Mutating a nanobody against a Paenibacillus transcriptional regulator

The target is a helix-turn-helix transcriptional regulator from Paenibacillus, or possibly one domain of it.

Target sequence: MNNNDDKGYTGVRIKEARELKRLAQEQVAVLVDTSVRHYQRIEAGQDIPNVILALEICRVLEIDPRDVEEWQDSSKRPRRRRSLE

Starting nanobody, numbered sequentially along the chain: QVQLQESGGGLVQAGGSLRLSCAASEHDPSIRAVGWFRQAPGKEREFVAAISVTYLNAYYADSVKGRFTISRDNAKRTQYLQMSSLKPEDTAVYYCAARLGGVRAGPRGFYSYWGQGTQVTVSS

All structures and binding outcomes here are a model's predictions, not laboratory measurements.

What does Y59->N do in the nanobody's CDR2 loop?

Result: Predicted binding is greatly reduced. Tyrosine rests against target Q27, whereas with asparagine the model cannot place the nanobody reliably. The small amide probably cannot replace the ring's broad surface. The starting sequence remains the working design.

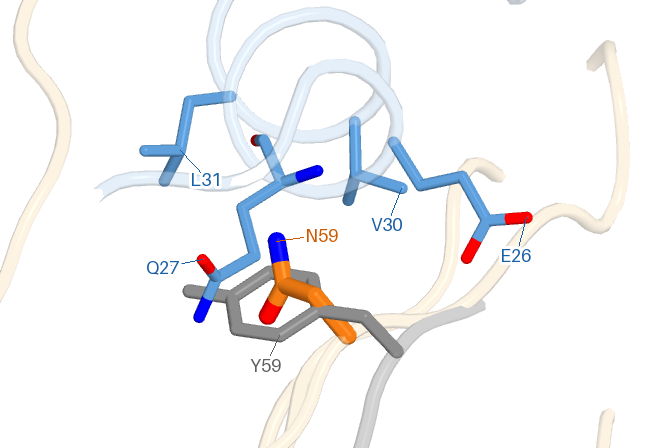
Y59->N with target E26, Q27, V30 and L31, showing the old side chain in gray, the new in orange and the target in blue. These views use one predicted model apiece and draw its polar contacts as dashes; some don't hold up in repeat predictions, and the text doesn't count them.

What about G102->R in CDR3?

Result: Predicted binding improves, and this becomes the working design. Glycine makes backbone hydrogen bonds to target E56 and R59; arginine keeps the first and lies against R59. Elsewhere, binder R99 replaces R32 in a salt bridge with target E56, binder F110 meets target L23 and L31, and binder R108 leaves target K21 and L23. The gain may come from this wider rearrangement.

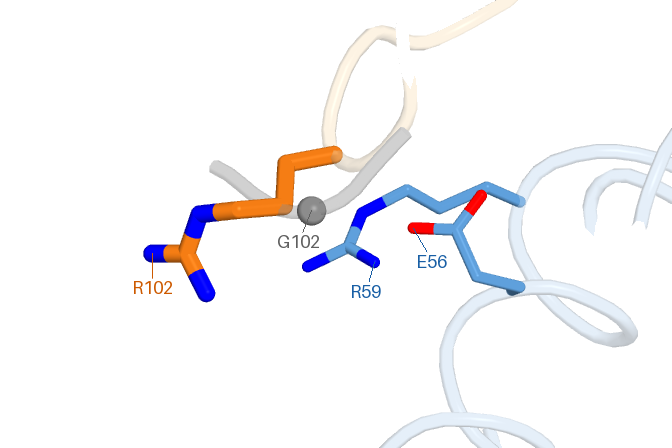
G102->R with target E56 and R59.

How does N57->V/G101->L, spanning CDR2 and CDR3, fare?

Result: The design is more likely to bind, by the model, and both mutations are carried forward. Position 57 trades a hydrogen bond to the target's T34 backbone for nonpolar contact with V30 and V36. L101 settles against target E56, which glycine only grazed. Either could help by burying more surface.

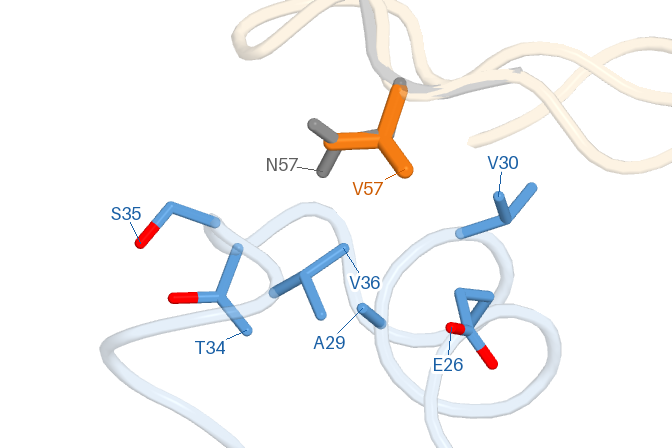
N57->V with target E26, A29, V30, T34, S35 and V36.

What happens with T54->S in CDR2 and R102->G in CDR3?

Result: Predicted binding is essentially unchanged, so the working design stays. Serine retains threonine's hydroxyl and its hydrogen bonds to target D33. Glycine loses contact with target R59 but keeps the backbone bond to E56, suggesting that the arginine side chain is dispensable here.

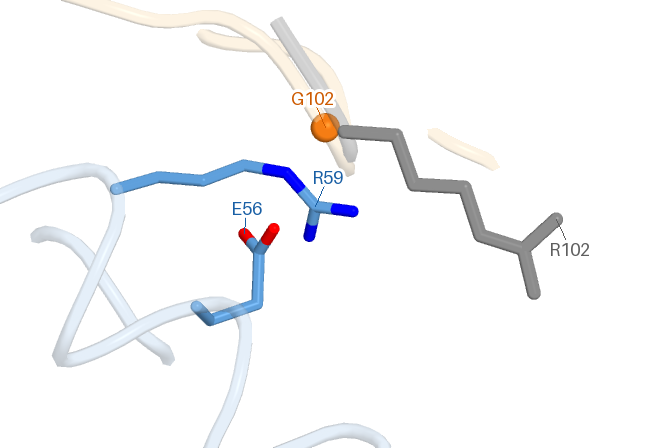
R102->G with target E56 and R59.

How does CDR2 respond to I51->D/Y55->N?

Result: Predicted binding falls sharply, and the model finds no dependable complex. Y55 had covered target D33, T34 and S35, while I51 only brushed target V30. Losing the ring could be responsible, as could placing a charge at a position usually tucked into the nanobody's fold.

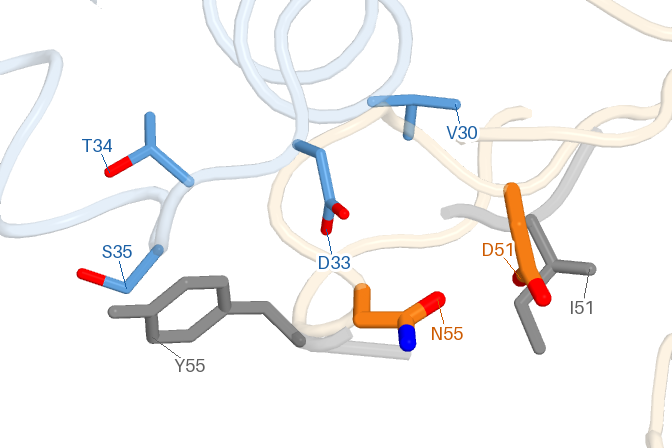
I51->D/Y55->N overlaid on the earlier pose, with target V30, D33, T34 and S35.

And T54->E/Y59->N, in the same loop?

Result: This design is far less likely to bind, by the model, and its placement is uncertain. Glutamate replaces a hydroxyl bonded to target D33 with a potentially repelling charge. Asparagine removes the ring that meets target A24, E26 and Q27. Since Y59->N was already damaging alone, glutamate's share is unknown.

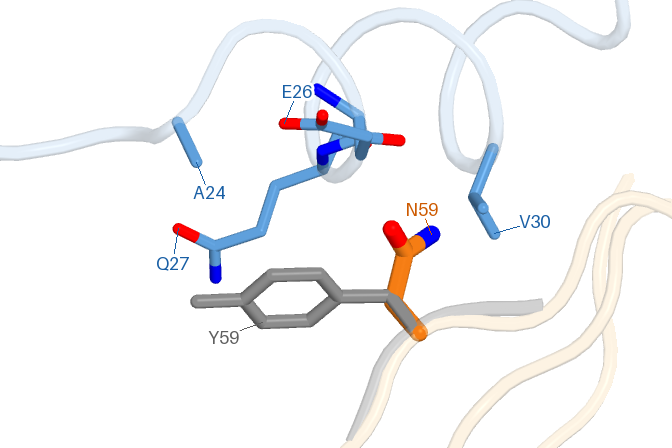
Y59->N overlaid on the earlier pose, with target A24, E26, Q27 and V30.

What follows from R32->N/Y55->P, in CDR1 and CDR2?

Result: Predicted binding is much reduced, with no trustworthy arrangement to inspect. Both original residues engage target D33, R32 through a salt bridge and Y55 through a backbone hydrogen bond. Asparagine lacks the charge, and proline lacks both the aromatic ring and a backbone NH, so either might undo that grip.

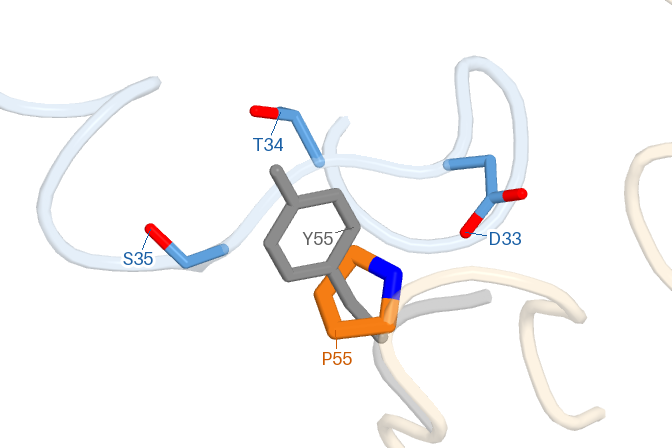
Y55->P overlaid on the earlier pose, with target D33, T34 and S35.

What if two CDR2 tyrosines change together, as Y55->H/Y59->E?

Result: Predicted binding is reduced. H55 adds hydrogen bonds to target D33 but loses S35. E59 touches target Q27 and V30 but gives up A24 and E26, whose negative charge may repel it. The extra hydrogen bonds apparently do not make up for the two tyrosines.

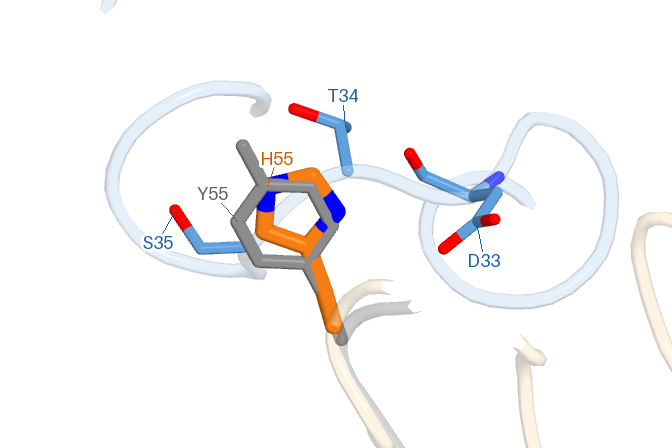
Y55->H with target D33, T34 and S35.

Where does Y55->M/F110->I, in CDR2 and CDR3, lead?

Result: The model makes this design less likely to bind. Methionine keeps the backbone bond to target D33 and contact with T34 and S35, but no longer lies against D33. Isoleucine holds target L31 and V60 while losing L23. Both replacements seem to cover less of the target than the rings did.

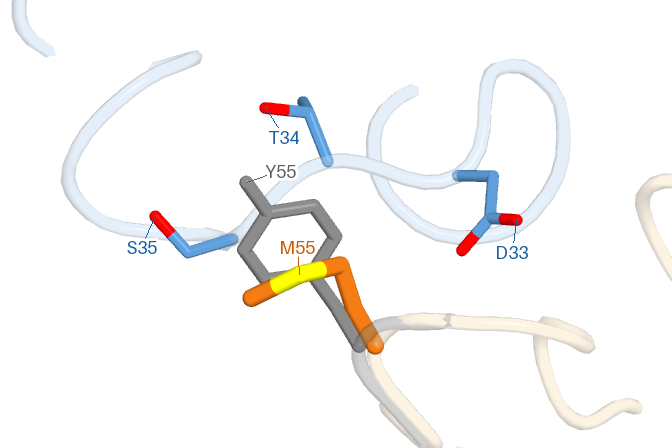
Y55->M with target D33, T34 and S35.

How about Y59->F/F110->L, in the same two loops?

Result: Predicted binding holds about level, and neither mutation is kept. F59 still meets target A24 and Q27, though not E26, and L110 still meets target L31 and V60, though not L23. This suggests that the ring at 59 matters more than its hydroxyl, and that 110 need not be aromatic.

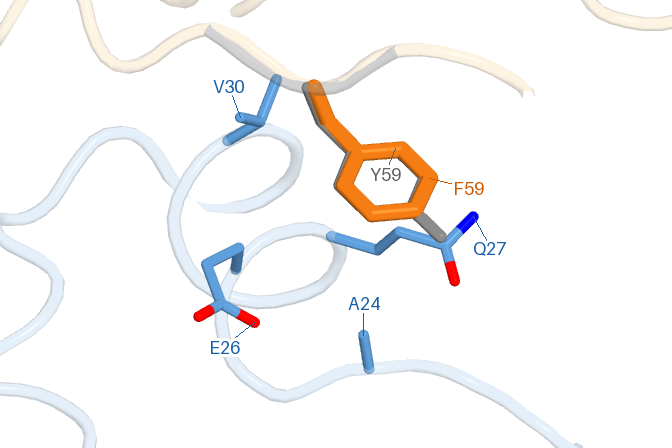
Y59->F with target A24, E26, Q27 and V30.

What does Y55->R do alone?

Result: Predicted binding drops steeply, and the model settles on no reliable docking. Although target D33 is acidic, a flexible cation appears to be a poor substitute for a flat ring across the target's D33 to S35 loop.

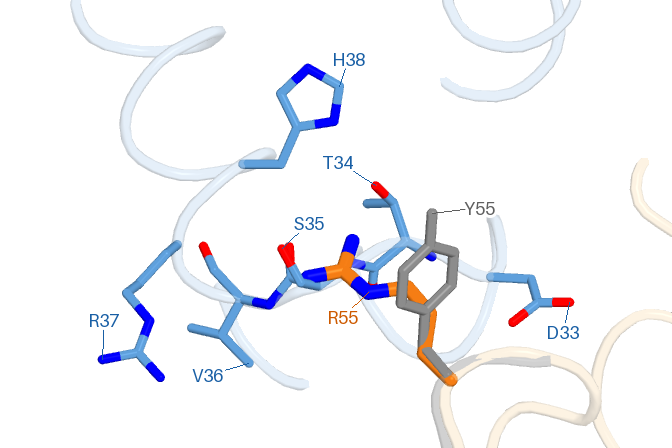
Y55->R overlaid on the earlier pose, with target D33 through H38.

What comes of R102->G/A105->R in CDR3?

Result: Predicted binding is improved, and the working design takes both mutations. Alanine scarcely reached target E62, while the long, positive R105 lies against it and forms a salt bridge. G102 bonds through its backbone to target E56 and R59, and binder F110 loses target L23. The salt bridge is a plausible cause, though A105->R is not tested alone.

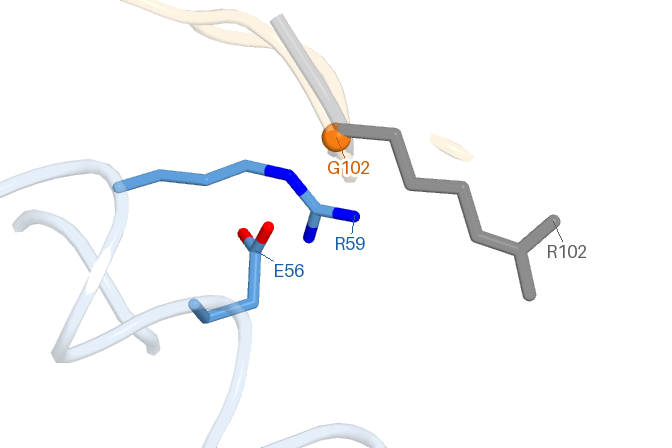
R102->G with target E56 and R59.

What is the effect of S52->D in CDR2?

Result: Binding becomes far less likely, by the model, which cannot position the nanobody with confidence. Serine fits against target V30 and D33 and hydrogen bonds to the latter. Aspartate probably crowds this spot and sets two negative charges side by side.

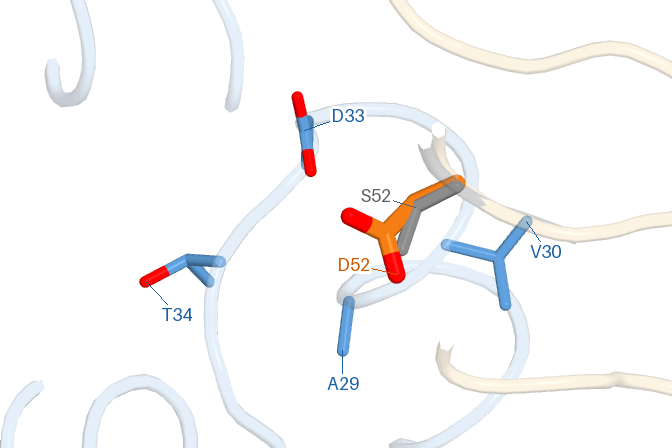
S52->D overlaid on the earlier pose, with target A29, V30, D33 and T34.

How does CDR3 take G102->F/F110->M?

Result: Predicted binding is greatly reduced. F102 adds contact with target I52, L55 and E56 and keeps the backbone bond to E56, but loses the one to R59. M110 retains target V60 and loses L31. Those losses may matter, but the contacts do not fully explain so large a drop.

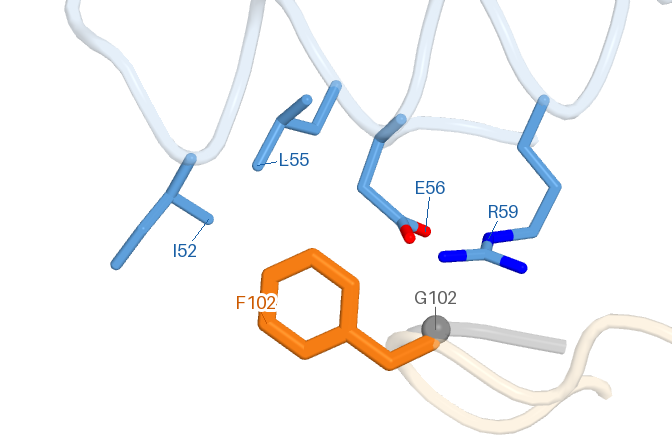
G102->F with target I52, L55, E56 and R59.

What about A58->V/V103->E, in CDR2 and CDR3?

Result: There is little change in predicted binding, and the working design stands. Position 58 skims target V30, and now E26 too; position 103 skims target R59, and now E56. Binder R104 also comes near the like-charged target R59. Both mutated sites seem too peripheral to matter much.

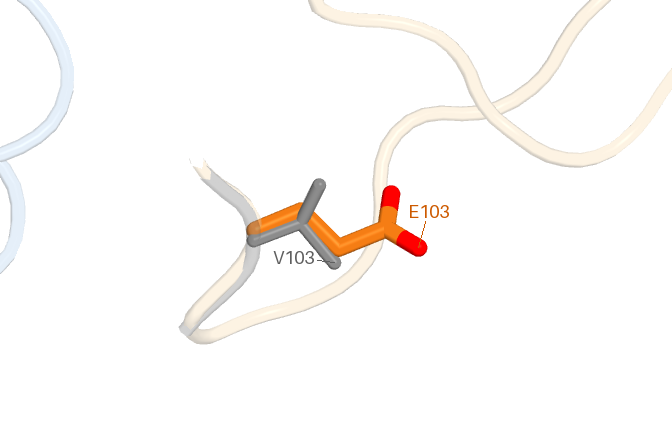
V103->E, with no target residue near enough to draw.

What does T54->N do in CDR2?

Result: The design is about as likely to bind, by the model, and is not adopted. Asparagine preserves the hydrogen bonds to target D33 and adds contact with it, while binder S52 loses its own bond to D33. The gain and loss may cancel.

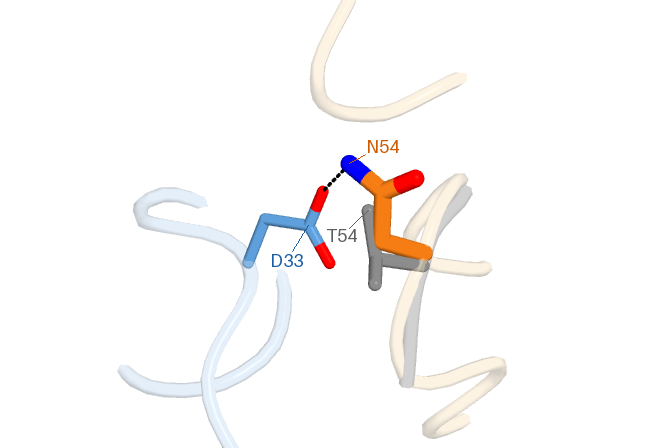
T54->N with target D33.

How does T54->I/Y55->L fare in that loop?

Result: Predicted binding is much reduced, leaving no credible model of the complex. Isoleucine's side chain cannot hydrogen bond to target D33, and leucine lacks the flat face that covered D33 to S35. Either loss could contribute.

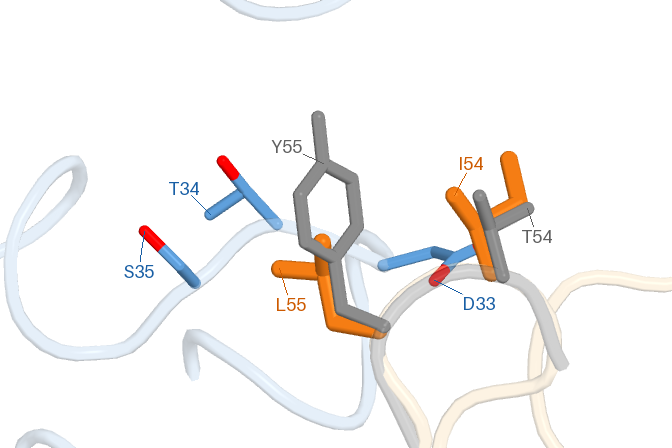
T54->I/Y55->L overlaid on the earlier pose, with target D33, T34 and S35.

The best design overall carries N57->V/G101->L/A105->R, with position 102 back at glycine. By the model, it is far more likely to bind than the starting nanobody, and its interface is confidently predicted.

Final sequence: QVQLQESGGGLVQAGGSLRLSCAASEHDPSIRAVGWFRQAPGKEREFVAAISVTYLVAYYADSVKGRFTISRDNAKRTQYLQMSSLKPEDTAVYYCAARLLGVRRGPRGFYSYWGQGTQVTVSS

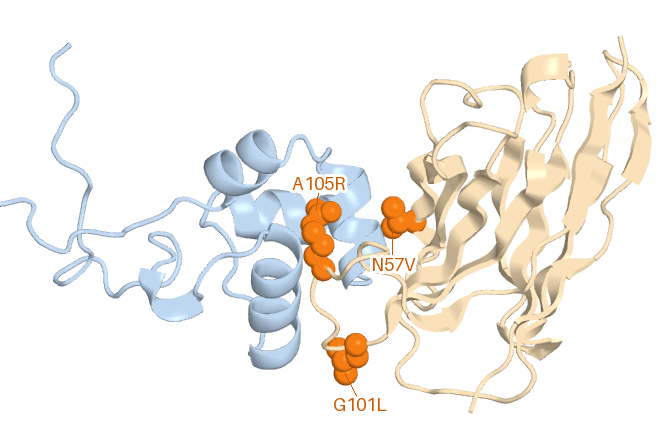
The final complex, with the target in pale blue, the binder in pale orange and the mutated side chains as orange spheres.

Against this target, the predictions favor small, neutral hydrogen-bonding side chains around target D33: serine at binder position 52, and threonine, serine or asparagine at 54. They favor tyrosine at 55 over the target's D33 to S35 loop, and an aromatic ring at 59 against target A24 and Q27. Nonpolar side chains suit 57, beside target V30 and V36, and 110, beside target L31 and V60.

In CDR3, the favored arrangement pairs binder R99 and R105 with target E56 and E62, rests L101 against E56, and lets the G102 backbone bond to target E56 and R59. The predictions argue against aspartate at binder position 52, arginine at 55 and asparagine at 59. Every other replacement of Y55, along with glutamate or isoleucine at 54 and phenylalanine at 102, also appears in a design with reduced predicted binding, though always alongside a second mutation.